# A minibinder for a Burkholderiales helix-turn-helix protein

Our target is a helix-turn-helix domain-containing protein from Burkholderiales.

Target sequence: MFHTVDESAARLRLHPKTVLRFIREGKLRATRVGRAYRILDADLAAFAQTEPAAPVPRAVRVTSIVDIPDASQSLHQYLSRSLHAMASGRTSYVDPVRIDVTFDPGASQVKIIVAATPADTAVLMSSLEALLQQSGT

Starting binder: GSIRARRDGRHLELRIEAANGIIFRLIADYRGSDALLRDALRFFRRTAEEAAARSGIPADYIDHN

Predicted starting complex, target first:
């Protein structure tokens, strides 16, 4: 019995692009038929037993929204550089960190949106508080 | 300043308005297992309690089932 890439991804609890990467890397045996891959059930089962377990289901994701009034463009630039650097150091495929820092000049407001795990959220919010202390706000 | 924690089923919100006018909102729209919901509730409660301790403002908890 054969599975498609999408069926294999669902079974392994991985994204289809991750399954394709494993096929290209030779970690998961697959036969190309036309433009599609076909994965034998036995090979899929063997892969699941020898590869590290499928990524652990993500913990609860937290969306954090921080609205900073009386902000300047220079505060926006400072926070954006600092927070994106921190996010880059923490983000991973399993537990991605997404961050957006915008400035609304009409409202003189910086808005920060972070999507991350509870642990990464706590670190980023503590870091934000420290950055705001240093900037004199 | 104010601290308001709100639960509406599997939707959790925490809003913290600091004395300097900065507003923090934490949101989780949880649709997974009950164990993960309990972990989310623990995180939101801890965060609210820490904010209350720092500010001296008691948190206001609202649960809408």

Every structure and binding outcome here is predicted by computation rather than measured.

## Along the third strand

Our first mutant puts glutamate in place of Arg25, on the binder's third strand. The arginine makes a backbone hydrogen bond with target Ile65, rests against it, and forms a salt bridge with target Asp67, though it also lies near the target's positive Lys111.

We try it, and predicted binding drops. The backbone bond survives and some packing appears elsewhere, but the side-chain contacts are gone. A negative charge so near target Asp67 is probably unwelcome. The starting design remains the current lead.

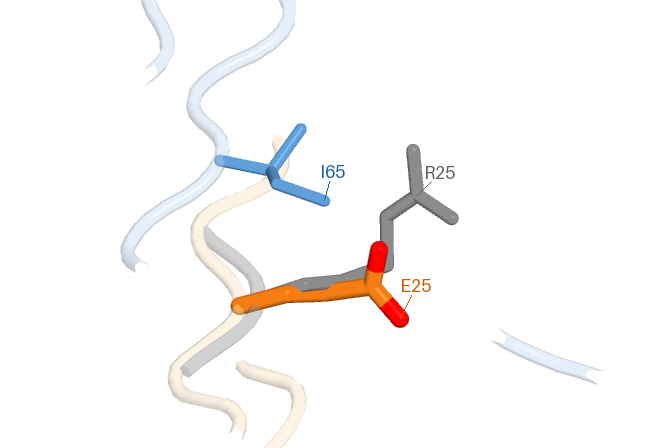
Glutamate in place of Arg25 beside target Ile65, with the old side chain gray, the new one orange and the target blue. Dashes in these pictures mark polar contacts in a single prediction; the text counts only contacts that most of the models share.

Next door, we put arginine in place of Leu26, which lies against target Val62. Introducing it sharply decreases predicted affinity. No reliable bound arrangement emerges, so we have no new contacts to read. We can only infer that a long, charged side chain is hard to house against a nonpolar surface.

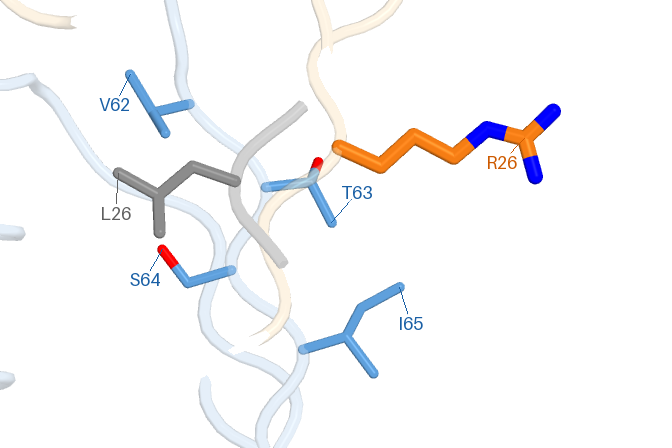
Arginine in place of Leu26, laid onto the earlier pose, with target Val62, Thr63, Ser64 and Ile65.

Now take phenylalanine in place of Ile22, which meets target Ile68 near the start of the same strand. As a binder, this mutant is predicted to be far inferior to the current lead, and it cannot be placed on the target with confidence. Both side chains are hydrophobic, so shape is the likely issue: a broad, rigid ring may not fit where isoleucine does.

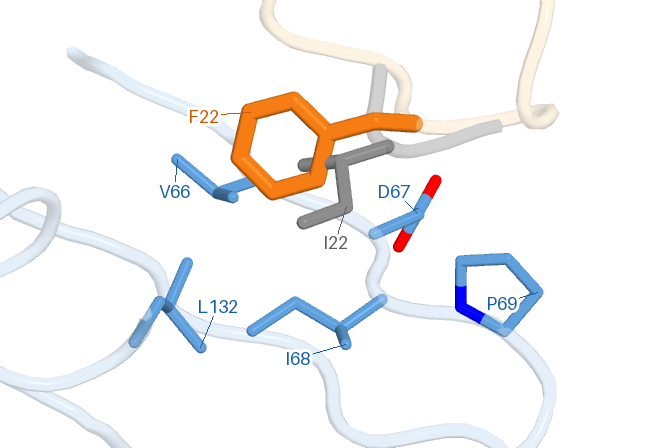
Phenylalanine in place of Ile22, with target Val66, Asp67, Ile68, Pro69 and Leu132.

## Facing the target's helix and strand

Let's move to the binder's helix and put methionine in place of Thr47, which has no consistent contact with the target. The predicted direction for binding is upward.

The methionine just grazes target Ala122, and binder Leu26 gains packing against target Ser64. A longer, flexible, nonpolar side chain may fill space between the two helices, although so light a touch hardly explains the gain. This mutant becomes the current lead.

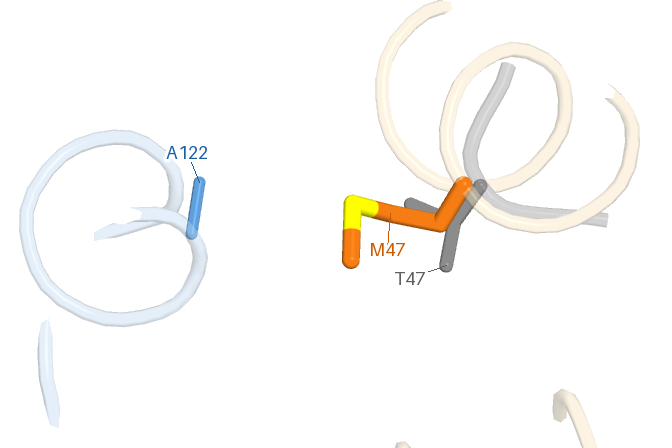
Methionine in place of Thr47, with target Ala122.

Back on the third strand, we try valine in place of Phe24, whose ring touches the target's Val66, Met125 and Glu129. Modelled binding holds steady. Valine keeps only the contact with Val66, on the target's strand, which suggests that reaching across to its helix is dispensable from here. With nothing gained, we keep the phenylalanine.

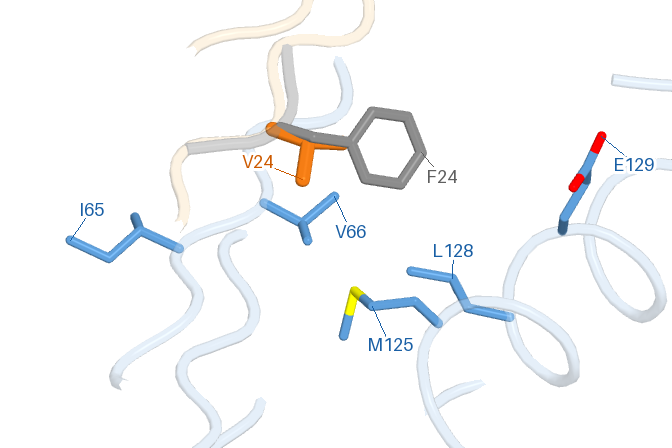
Valine in place of Phe24, with target Ile65, Val66, Met125, Leu128 and Glu129.

What about arginine in place of Ala18? This alanine sits on the binder's second strand and makes no lasting target contact. Introducing the arginine increases predicted affinity.

It forms a salt bridge with target Glu129, while binder Arg25 loses its packing on target Ile65. The likely advantage is reach combined with charge, since arginine can carry a positive group to a carboxylate well beyond alanine's range. The current lead now has both Arg18 and Met47.

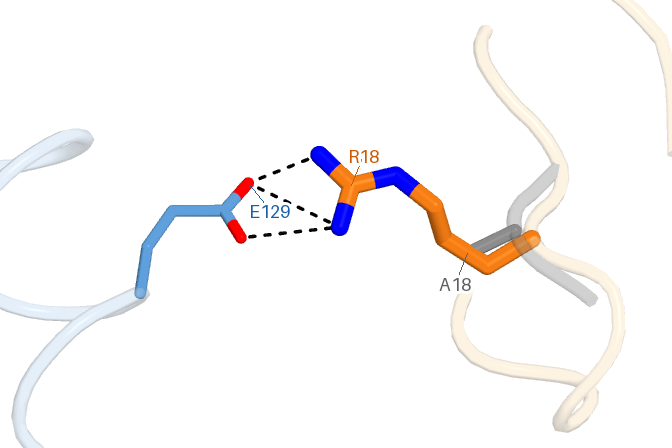
Arginine in place of Ala18, with target Glu129 and the old binder laid onto the new pose.

We return to the third strand with valine in place of Arg25, whose only steady contact in the current lead is its backbone hydrogen bond to target Ile65. In terms of predicted binding, the two designs are on par.

Valine makes the same backbone bond. So the positive charge looks optional, and the earlier glutamate probably suffered more from adding a negative charge than from removing a positive one. Arg25 stays.

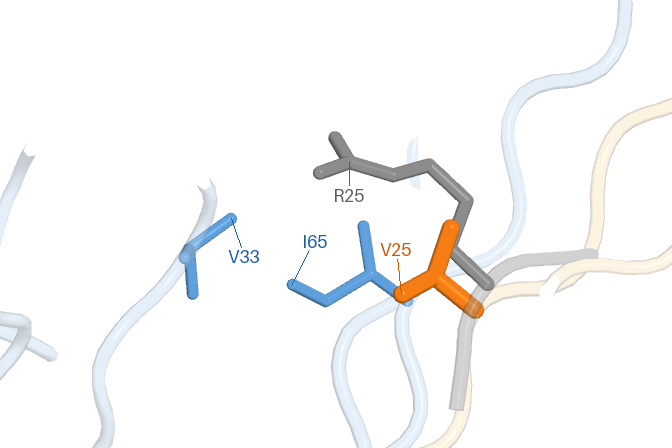
Valine in place of Arg25, with target Val33 and Ile65.

## Around the target's Val62

Here is phenylalanine in place of Ala40, a binder helix residue that sits against target Val60. The net effect on computed binding is essentially none. The ring keeps that contact and adds target Pro118, while binder Leu26 picks up target Thr121. There seems to be room for bulk, but the extra contacts bring no evident benefit, and we keep alanine.

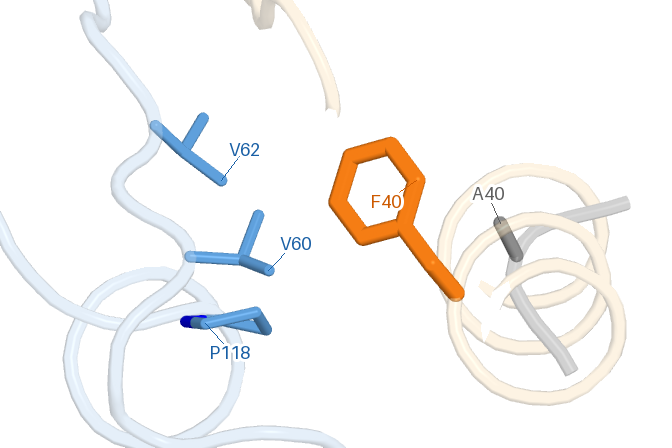
Phenylalanine in place of Ala40, with target Val60, Val62 and Pro118.

Next we try asparagine in place of Ile27. This third-strand residue leans on the target's Thr31 and Val33 and shares a backbone hydrogen bond with its Thr63. Predicted binding stays level.

The side-chain packing disappears, the backbone bond persists, and binder Met47 now meets target Met125. Either the backbone does most of the work here or the new contact offsets the loss. We retain Ile27.

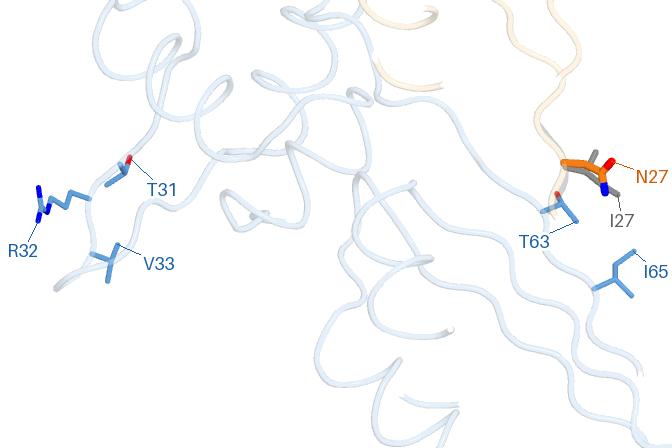
Asparagine in place of Ile27, with target Thr31, Arg32, Val33, Thr63 and Ile65.

One step back along the strand, consider serine in place of Leu26, which now touches target Val62 and Ser64. This mutation decreases predicted affinity.

Serine makes a hydrogen bond to target Ser64 but gives up the packing, and the trade apparently doesn't pay. Taken with the arginine mutant at this position, that suggests the site needs nonpolar bulk, so the leucine stays.

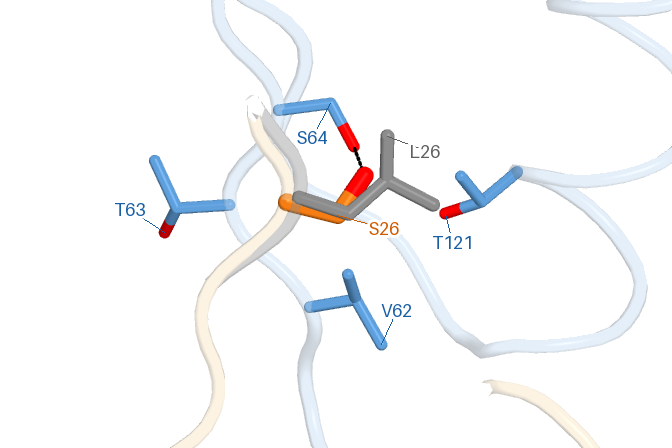
Serine in place of Leu26, with target Val62, Thr63, Ser64 and Thr121.

On the binder's helix, we put tyrosine in place of Phe43, whose ring nestles among the target's Val62, Pro118 and Thr121. The mutant is expected to bind far more weakly than the current lead.

Notice that all those contacts remain, and target Ala122 joins them, so contacts alone don't explain the fall. Tyrosine differs by just a hydroxyl, which may crowd the site or end up buried without a hydrogen-bonding partner.

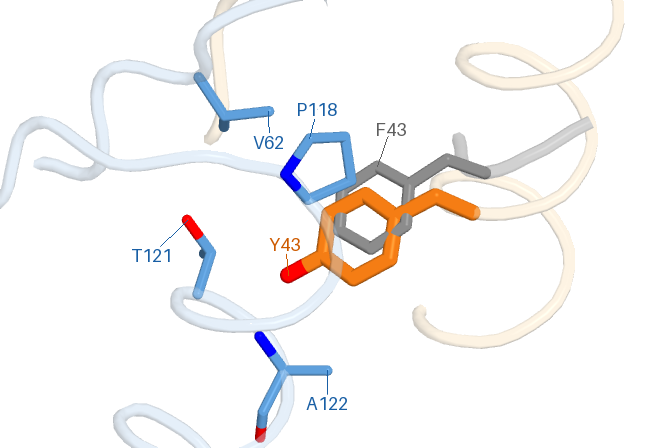
Tyrosine in place of Phe43, with target Val62, Pro118, Thr121 and Ala122.

## The loop, the strand's tip and the binder's helix

In the loop after the third strand, we put tryptophan in place of Arg31, which lies against target Gly26. Predicted binding moves neither up nor down. Tryptophan meets the same glycine, and binder Arg25 regains its packing on target Ile65. When such different side chains perform alike, the position is probably permissive. We leave the arginine.

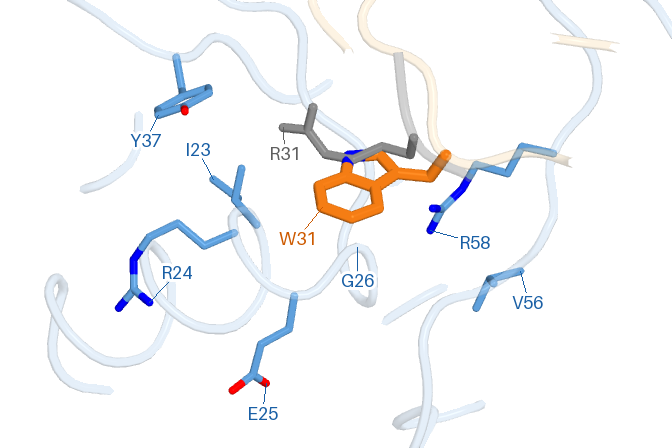
Tryptophan in place of Arg31, with target residues including Gly26, Tyr37, Val56 and Arg58.

At the strand's other end, we try alanine in place of Gly21, which only brushes target Asp67 and Pro69. Modelled binding drops steeply, and there is no trustworthy complex to inspect.

Such faint contacts don't account for that. Glycine can adopt backbone angles that other residues find costly, so the added methyl may distort the entry to the strand, or it may simply lack room. We keep the glycine.

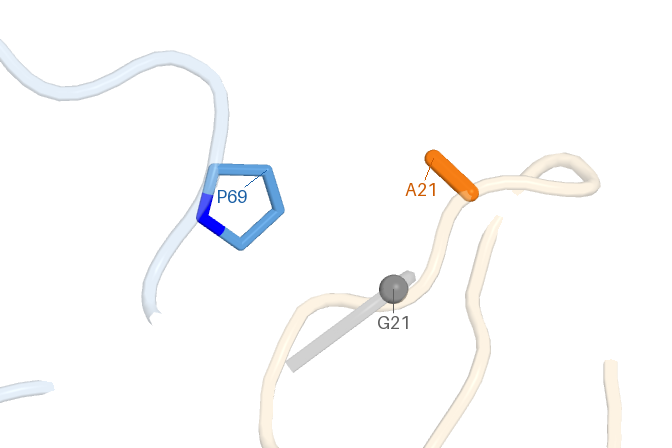
Alanine in place of Gly21, with target Pro69.

Now comes methionine in place of Phe44, a binder helix residue touching target Val62. Introducing it leaves predicted affinity about unchanged. Methionine makes no consistent target contact, while binder Arg25 again settles against target Ile65. The ring may be expendable because binder Leu26 and Phe43 also cover that valine. We don't carry the mutation forward.

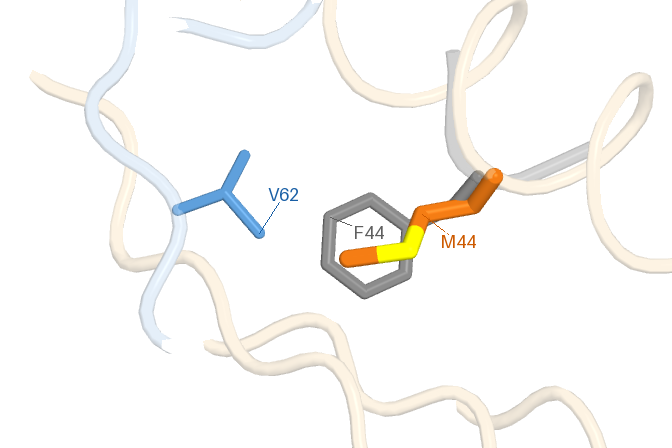
Methionine in place of Phe44, with target Val62.

Back in the loop, take valine in place of Tyr30, which only skims target Val60. In terms of predicted binding, this mutant is superior to the current lead.

The new valine sits properly against target Val60, and binder Arg25 recovers its packing on target Ile65. That recovery also appears in mutants that bring no gain, so the closer fit of a compact, nonpolar side chain is the likelier cause. Val30 joins Arg18 and Met47 in the current lead.

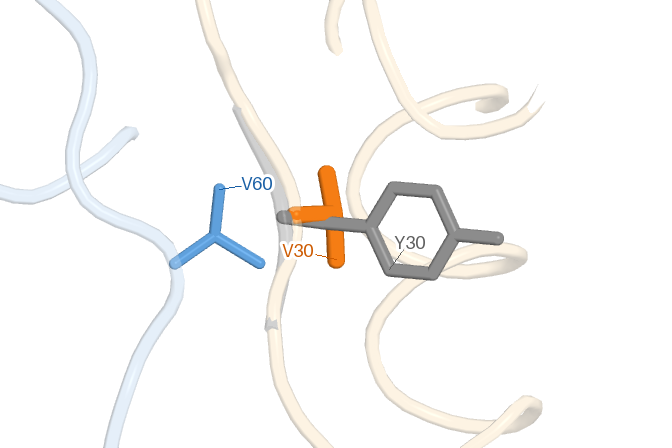
Valine in place of Tyr30, with target Val60.

We revisit the binder's helix with leucine in place of Ala40, which still rests on target Val60. Computed binding shows no real shift. Leucine touches both Val60 and Pro118 on the target; binder Met47 gains packing on target Ala122, while binder Phe43 loses target Val62. As with phenylalanine here, extra bulk seems tolerated but unrewarded, and alanine stays.

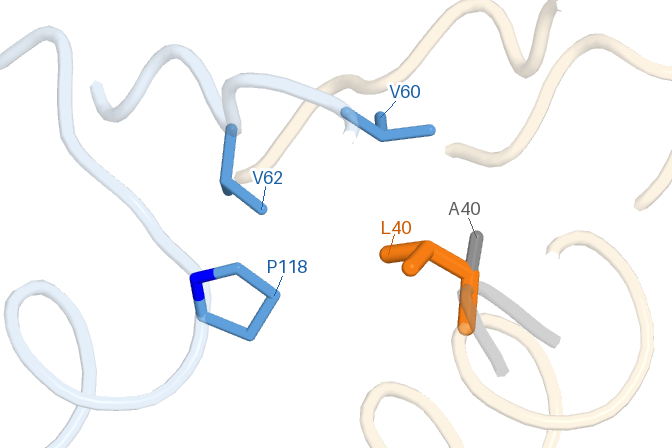
Leucine in place of Ala40, with target Val60, Val62 and Pro118.

Farther along that helix, we try lysine in place of Arg54, which makes only glancing contact with target Glu129. Predicted binding holds steady. Lysine touches the glutamate just as lightly, and preserving the charge at a marginal contact presumably changes little. We keep Arg54.

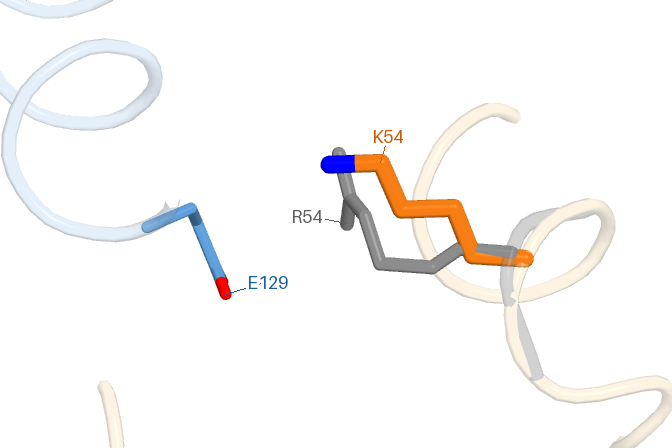
Lysine in place of Arg54, with target Glu129.

## The interface as a whole

Our best design has arginine in place of Ala18, valine in place of Tyr30 and methionine in place of Thr47. It is predicted to bind far better than the start, and its interface is modelled with confidence.

Final binder: GSIRARRDGRHLELRIERANGIIFRLIADVRGSDALLRDALRFFRRMAEEAAARSGIPADYIDHN

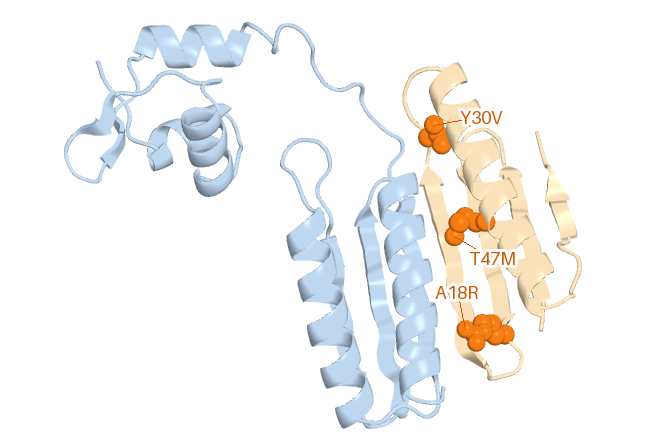
The final complex, with the target pale blue, the binder pale orange and the side chains that differ from the start as orange spheres.

So what does this target want? The predictions favor a strand paired with its own, with binder residues 23, 25 and 27 making backbone hydrogen bonds to target Asp67, Ile65 and Thr63. Along that binder strand, they favor glycine at 21, isoleucine at 22 against target Ile68, and leucine at 26 against target Val62 and Ser64. From the binder's helix, they favor Phe43 among target Val62, Pro118 and Thr121.

Around that core, predicted binding benefits from a long, positive side chain at binder position 18 reaching target Glu129, a compact nonpolar one at 30 against target Val60, and methionine at 47, although it has no steady target contact in the final model. Binder positions 24, 27, 31, 40, 44 and 54 accept the substitutions we tried without improving, and 25 accepts valine.

What the predictions advise against in the binder is a negative charge at 25, a charged or small polar residue at 26, an aromatic ring at 22, a hydroxyl on the ring at 43, and even an extra methyl at 21.